Substitutions in a minibinder against DNA polymerase III subunit delta'

The target was DNA polymerase III subunit delta' from Bacillales, with the sequence: MKEQFLHLIENQKLSHAYLFEGDNEVVTSFSQWLTQAYFCKDGKACGECSTCRRVYSSNHPDVHTIAPEGRNIKIDQVRELLSEAAYMGLEGSKKVFIIKEADKLNVQSANALLKFIEEPSHNTLIMLLCSSSDSILKTILSRVQVVKFKPGNTLERTARSKGINLPSLPIYATFMSSYMEYETIVDVSEDWVTLVKNTMEANRLQAIFKVECEWDKVFDDKKYKMISIQLINSYVKSLWQAKKGQLNAWNLKNPKFSWAKLILMQNAADELLRGYYSNQHYILGLENFFLIINEKQTSHS

The starting design was a 77-residue minibinder: MRISFRRMIRILLEFKKEYQLDLDEFGSLMEEAIDKSGAKTFTPGQVFRMLRRVLRKFGIDYEDVKKRFLEYLELFR

Predicted complex (target, then binder):
């Protein structure tokens, strides 16, 4: 894939607008690499020049990125992006515009973006990133070059090539891309999945007792605590997939609880992750999460 | 006065630790006792009676339970 795009850059045949469809980590990583290649004087994303370093650190003044604020990309974010494009209509300078999670654009925001896509400036590159093009307006799809990335996290591919085929591997692949990181925990990887699954499926008191008595000792490093929270979020994602009748990394069956319960679980998992980034106490955050998701439903109101 | 659910959890955890109770069995029995009560908050007497009933199944002496309960109740005031 990268060699194809280097050829397009070298021959000045790069399109002005792309939609990159695939796993968030894959499409984000590729968009960063392409941005580096687009600005790099050697045209190869060398990783060593000041331009490549600024792109990597998100400090390049000619790279403009928007992503959802909360659940959606708001129209004001798109309008601000378009205003930046208008101000920077300078001839001879390269500009990159990245729309992360473009499947979160509503109809109003997508239509506002269409004029920008249809009237490409000289030296402008627009990249829309999404997990599925099914949620993208057909009017956008008809005006961008769609590039589909194979589902094939670097972790899974590398691990399988080394003969590692543990049942938990697909679970870690939902949030972990580095084989080097996975290798550091491979010997406990099955045990960690088992502990998380058993805690998620336990009753309220059992879950809290497991958290208090086991989790802090098992996940005894800040990095491992983050992995435990990522495992919870991966489990909830698999519950969504199972509720839709889809295959999922945890091999969960269709849960019998309501869509409202699943939304509550997702909101609690998001809050747990946000709280951990804000230095919330690990065990207290987990206890609150398990209290919320095990809250008894009152009878009908 | 009534005991908050979180304060009750702290007391239960001390009993689990002190007597090295199997957390799955202890958690299951305590959750069942709480559900049968139908209450969301409890007096100390109610918590003691539920706890005593469950701990009897683990063969723990009444006087030990009473002594420890009063200690932990004071500790987590």
């Amino acid at each position: 894939m990268k060699e194809q795009f280097l050829h397009l850059i070298e021959n000045q045949k790069l399109s002005h607008a792309y939609l990159f469809e695939g796993d968030n980590e894959v499409v984000t990583s590729f968009s960063q690499w392409l941005t580096q290649a687009y600005f790099c004087k050697d045209g190869k994303a060398c990783g060593e020049c000041s331009t490549c370093r600024r792109v990597y650190s998100s400090n390049h003044p000619d790279v403009h990125t928007i992503a959802p604020e909360g659940r959606n990309i708001k129209i004001d974010q798109v309008r601000e992006l378009l205003s930046e494009a208008a101000y920077m209509g300078l001839e001879g300078s390269k500009k990159v515009f990245i729309i992360k999670e473009a499947d979160k654009l509503n109809v109003q925001s997508a239509n506002a973006l269409l004029k920008f896509i249809e009237e490409p400036s000289h030296n402008t590159l627009i990249m829309l990133l999404c997990s599925s093009s099914d949620s993208i307006l057909k009017t956008i799809l008809s005006r961008v070059q769609v590039v589909k990335f194979k589902p094939g996290n670097t972790l899974e591919r590398t691990a399988r090539s080394k003969g590692i085929n543990l049942p938990s591997l697909p679970i870690y692949a939902t949030f972990m891309s580095s084989y080097m990181e996975y290798e550091t925990i491979v010997d406990v990887s099955e045990d960690w999945v088992t502990l998380v699954k058993n805690t998620m499926e336990a009753n309220r008191l059992q879950a809290i007792f497991k958290v208090e008595c086991e989790w802090d000792k098992v996940f005894d490093d800040k990095k491992y605590k983050m992995i435990s929270i990522q495992l919870i979020n991966s489990y909830v994602k698999s519950l969504w997939q199972a509720k839709k009748g889809q295959l999922n990394a945890w091999n969960l069956k269709n849960p019998k609880f309501s869509w409202a319960k699943l939304i509550l679980m997702q909101n609690a998992a998001d809050e747990l992750l946000r709280g951990y980034y804000s230095n919330q106490h690990y065990i207290l955050g987990l206890e609150n999460f398990f209290l919320i998701i095990n809250e008894k439903q009152t009878s009908h109101s | 006065m009534r005991i908050s659910f979180r304060r009750m959890i702290r007391i239960l955890l001390e009993f689990k630790k002190e007597y090295q109770l199997d957390l799955d069995e202890f958690g299951s029995l305590m959750e069942e006792a709480i559900d049968k009560s139908g209450a969301k908050t409890f007096t100390p007497g109610q918590v003691f009676r539920m706890l005593r009933r469950v701990l009897r199944k683990f063969g723990i002496d009444y006087e030990d339970v009473k002594k420890r309960f009063l200690e932990y109740l004071e500790l987590f005031r």

All structures and binding effects described here were computed rather than measured.

The first design combined two substitutions, R6Y+G27W. Arg6, in the binder's first helix, had grazed the target's Glu287, Asn288 and Leu291, while Gly27, in its second helix, had lightly touched the target's Asn203, Leu205, Gln206 and Phe209. In silico, affinity declined sharply relative to the starting design, which remained the current lead. The variant could not be placed reliably on the target, and the pairing left each substitution's share of the loss unresolved.

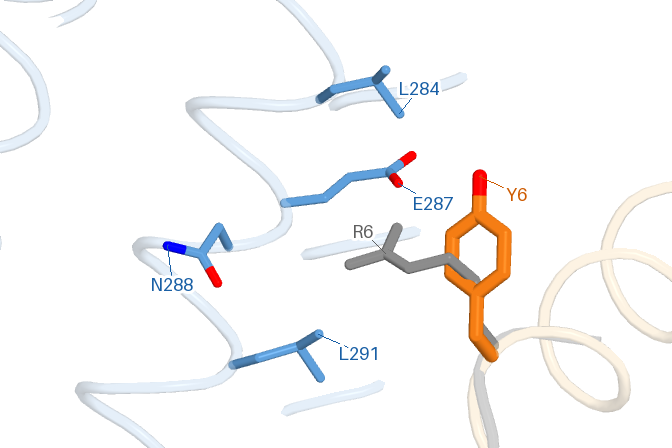
R6Y, laid onto the starting design's pose, with the old side chain in gray, the new one in orange and the target's Leu284, Glu287, Asn288 and Leu291 in blue. These views use one predicted model apiece and draw its polar contacts as dashes; some don't hold up in repeat predictions, and the text doesn't count them.

G27M altered only that glycine, which lay against the target surface around Leu205, Gln206 and Phe209. The change was predicted to hurt binding severely and was discarded. Again, no dependable bound arrangement emerged. The losses with both methionine and tryptophan suggested that the helix approached the target too closely here to admit a large side chain.

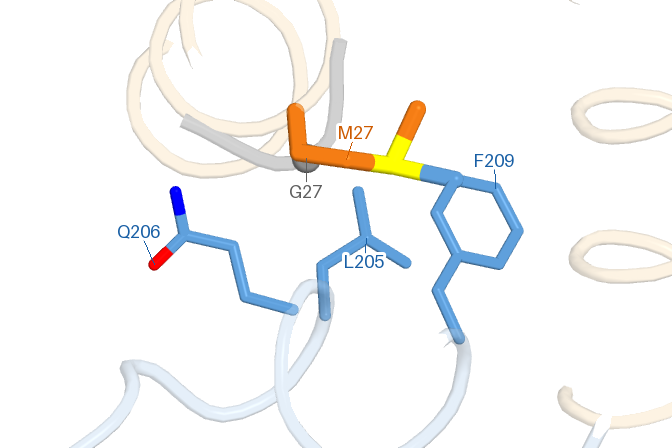
G27M beside the target's Leu205, Gln206 and Phe209.

R49E reversed the charge of Arg49, a residue of the binder's third helix with no persistent target contact. The model indicated improved binding, and this design became the current lead. Glu49 did not engage the target either, so the contacts did not explain the gain.

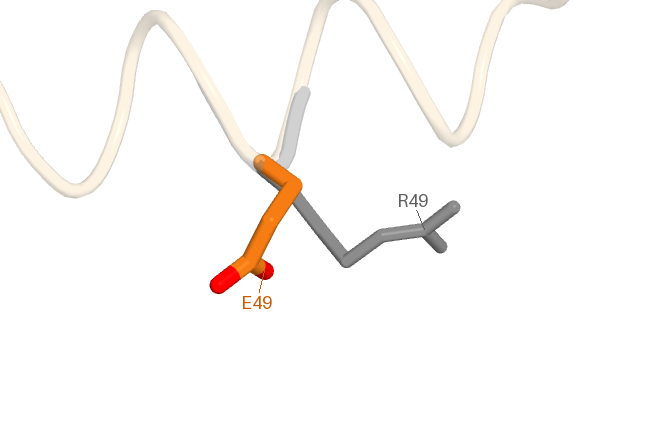
R49E, with no target residue near enough to be drawn.

E31Q neutralized Glu31 in the binder's second helix. The glutamate had rested against the target's Asn203, Arg204 and Leu205, forming a salt bridge with Arg204 and a hydrogen bond to the Leu205 backbone. The prediction was reduced binding, and the lead was kept. Gln31 preserved the hydrogen bond, and the binder's Ile34 gained contact with Leu205, but the interactions with Arg204 disappeared. The loss probably reflected the inability of a neutral amide to supply the charge pairing.

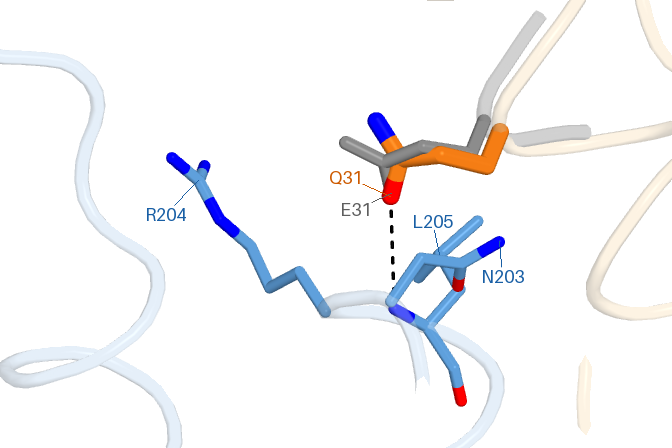
E31Q with the target's Asn203, Arg204 and Leu205.

M30W enlarged the neighboring binder residue, Met30, which had only brushed the target's Leu205. Grafting it onto the current lead greatly loosened the predicted grip, so methionine stayed. No credible complex was obtained, possibly because the indole was too bulky for the space beside Leu205.

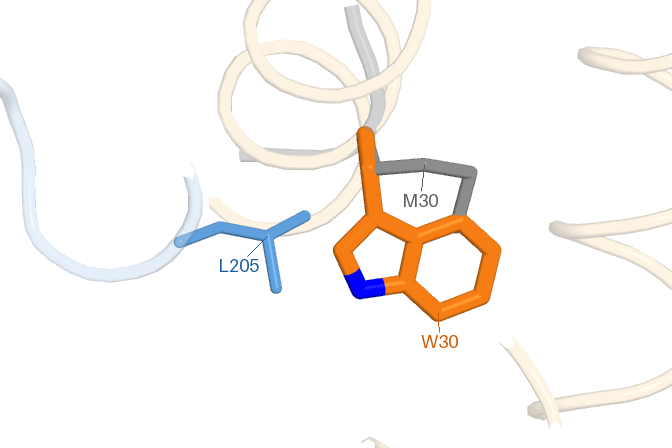
M30W next to the target's Leu205.

R10S+E31Q removed two charges from the binder. Arg10, in the first helix, had formed salt bridges with the target's Glu212 and Glu287, and Glu31 had paired with the target's Arg204. Computed affinity declined relative to the current lead, and neither substitution was retained. Ser10 made no lasting contact, and Gln31 again lost Arg204. Elsewhere, the binder's Ile34 met the target's Leu205, while its Leu23 parted from the target's Glu214. Since E31Q alone had also been unfavorable, no separate cost could be assigned to R10S.

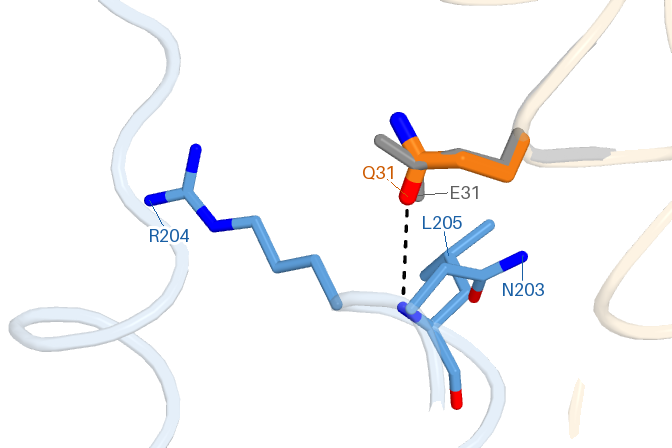
E31Q from the paired design, with the target's Asn203, Arg204 and Leu205.

R6V replaced the binder's Arg6, which in the current lead formed a salt bridge with the target's Glu287. The change was expected to hurt binding and was set aside. Val6 had no stable contact with the target, consistent with a need for length and positive charge to engage Glu287.

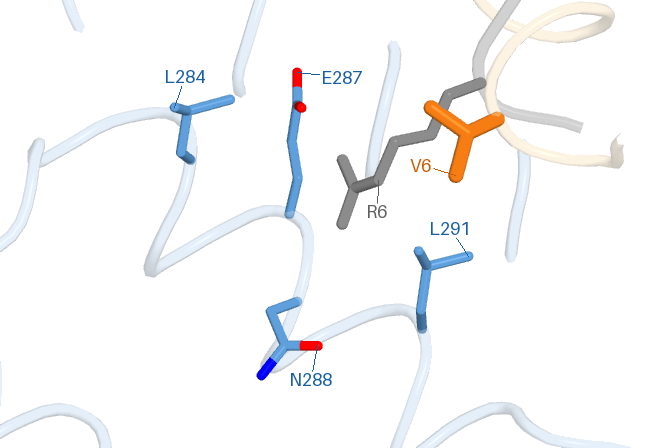
R6V with the target's Leu284, Glu287, Asn288 and Leu291.

L23I exchanged a leucine in the binder's second helix for its isomer. Leu23 had lain against the target's Phe209, Lys210, Cys213 and Glu214. The model returned greatly improved binding, and the design, now carrying R49E+L23I, became the current lead. Ile23 kept Phe209, Lys210 and Glu214 but traded Cys213 for the target's Gln206. Branching closer to the backbone may have fitted this surface better, although so modest a shift in contacts hardly accounted for the size of the gain.

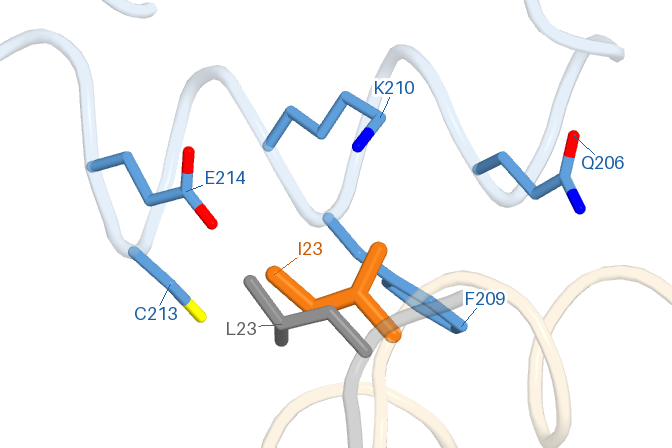
L23I among the target's Gln206, Phe209, Lys210, Cys213 and Glu214.

E31Q was then applied to this lead, in which the binder's Glu31 still contacted the target's Asn203, Arg204 and Leu205. The predicted effect was weaker binding, and glutamate was retained. Gln31 once more kept the backbone hydrogen bond but lost the salt bridge, while the binder's Ile23 shifted from Gln206 to Cys213 on the target. The repetition strengthened the inference that the negative charge itself mattered.

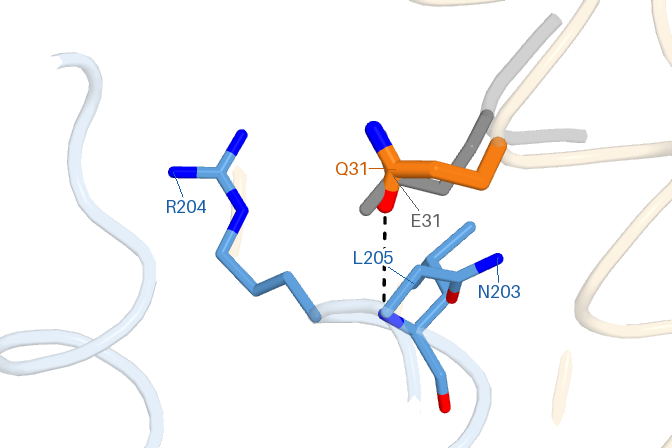
E31Q near the target's Asn203, Arg204 and Leu205.

S28Y+M30F placed two aromatic rings on the binder's second helix. Ser28 had made glancing contact with the target's Asn203 and Gln206, as had Met30 with the target's Leu205. Adding the pair tightened the modelled grip, and both were carried forward in the current lead. Tyr28 remained peripheral, whereas Phe30 settled against Leu205. The binder's Ile23 exchanged the target's Gln206 for Cys213, and the binder's Arg6 lost a hydrogen bond to the target's Asn288. Fuller hydrophobic coverage of Leu205 was a plausible cause, but neither substitution was tested alone.

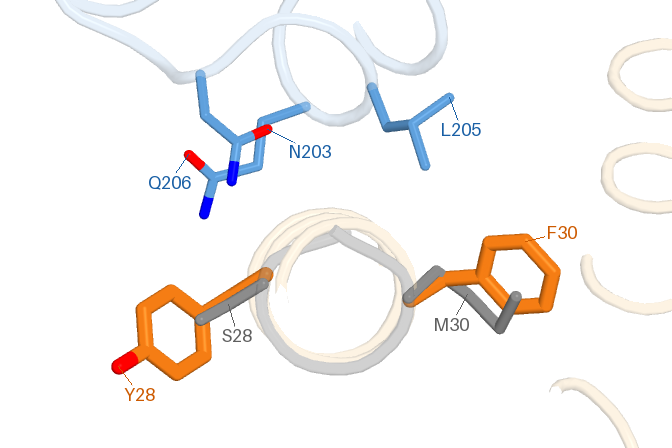
S28Y+M30F with the target's Asn203, Leu205 and Gln206.

F58M replaced Phe58, which sat in the binder's third helix without consistently touching the target. In silico, affinity was on par with the current lead, which was kept. Met58 likewise stayed off the interface, which probably explained the tolerance.

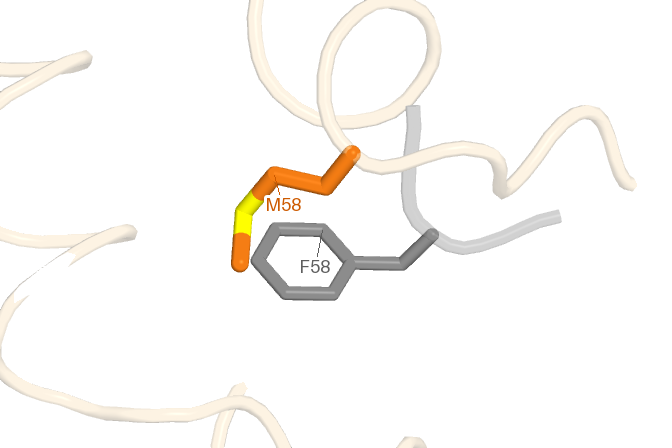
F58M, with no target residue within drawing distance.

V54T introduced a hydroxyl at the binder's Val54, another third-helix residue lacking a regular partner on the target. The change was predicted to be roughly neutral for binding and was not adopted. Thr54 found no partner either, and its similar shape presumably disturbed little.

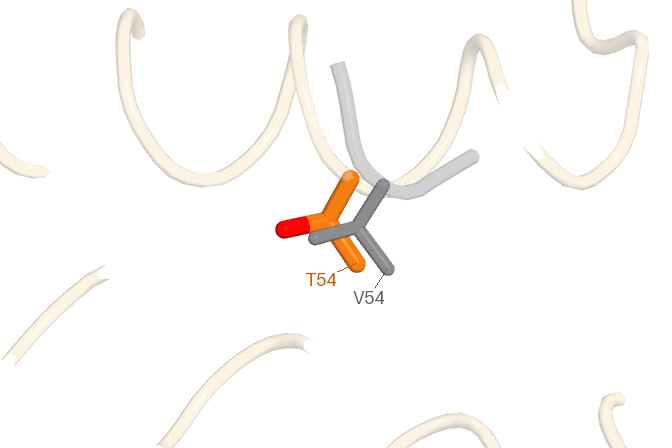
V54T, with no target residue close enough to appear.

F30Y added a hydroxyl to the binder's Phe30, whose ring rested on the target's Leu205. The model indicated severely impaired binding, and phenylalanine was kept. The variant had no trustworthy placement on the target. Together with M30W, this suggested a confined, nonpolar site that accepted methionine or phenylalanine but not a larger side chain bearing a polar group.

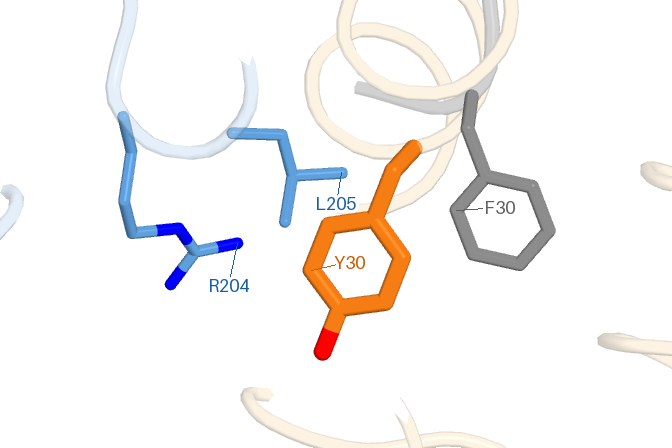
F30Y, laid onto the earlier design's pose, with the target's Arg204 and Leu205.

D24H replaced Asp24 in the binder's second helix, which had formed a salt bridge with the target's Lys210 and a backbone hydrogen bond to the target's Gln206. The prediction was a large reduction in binding, and the lead stood. His24 kept the backbone bond and gained a further hydrogen bond to Gln206, but the salt bridge vanished, and the binder's Ile23 lost the target's Cys213. The added hydrogen bond apparently could not make up for these losses.

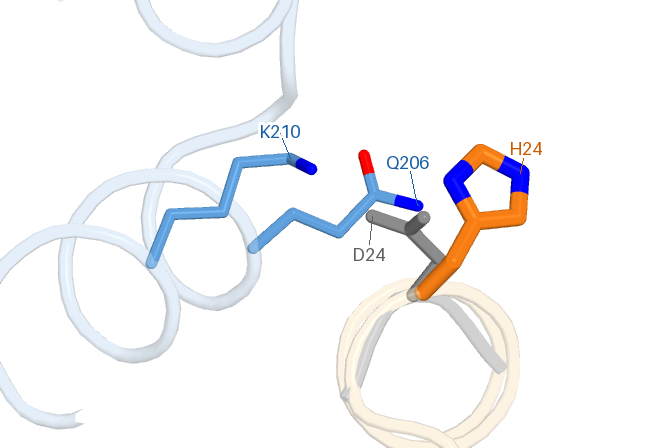
D24H with the target's Gln206 and Lys210.

I9V shortened Ile9 in the binder's first helix, which by then only skimmed the target's Leu205 and Ile208. Introducing it left the predicted grip essentially unchanged, and isoleucine was retained. Val9 touched the same residues just as lightly, so the extra carbon had probably contributed little.

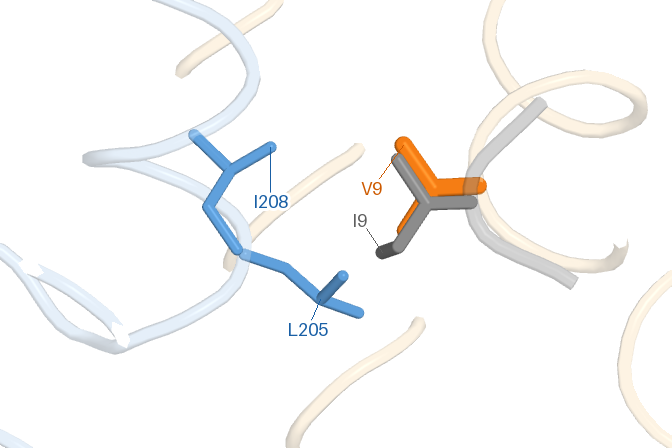
I9V beside the target's Leu205 and Ile208.

The best design overall carried L23I+S28Y+M30F+R49E. It had a confidently modelled interface and was predicted to bind far better than the starting design. Its sequence was: MRISFRRMIRILLEFKKEYQLDIDEFGYLFEEAIDKSGAKTFTPGQVFEMLRRVLRKFGIDYEDVKKRFLEYLELFR

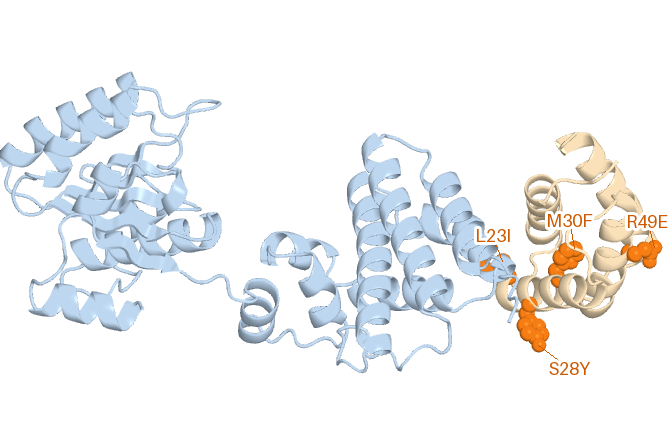
The final complex, with the target in pale blue, the binder in pale orange and the side chains of L23I+S28Y+M30F+R49E as orange spheres.

Taken together, the predictions favored closely fitted nonpolar side chains along the target helix bearing Leu205 and Phe209. From the binder's first helix, Phe5 covered the target's Arg204, Leu205 and Leu291, Leu12 and Leu13 met its Phe209, and Lys16 lay against its Cys213, although none of these was varied. In the binder's second helix, Phe26 also met Phe209, isoleucine was strongly preferred to leucine at position 23, and Phe30, introduced with Tyr28, covered Leu205.

Around this core, the predictions favored acidic binder residues facing the target's basic ones: Asp24 with Lys210, Glu31 with Arg204 and the unvaried Asp35 with Lys296. Arginine was preferred to valine at binder position 6, and glutamate to arginine at 49, while positions 9, 54 and 58 tolerated the substitutions tried. The changes to avoid, by these predictions, were large side chains at binder position 27, tryptophan or tyrosine at 30, and loss of the negative charge at 24 or 31.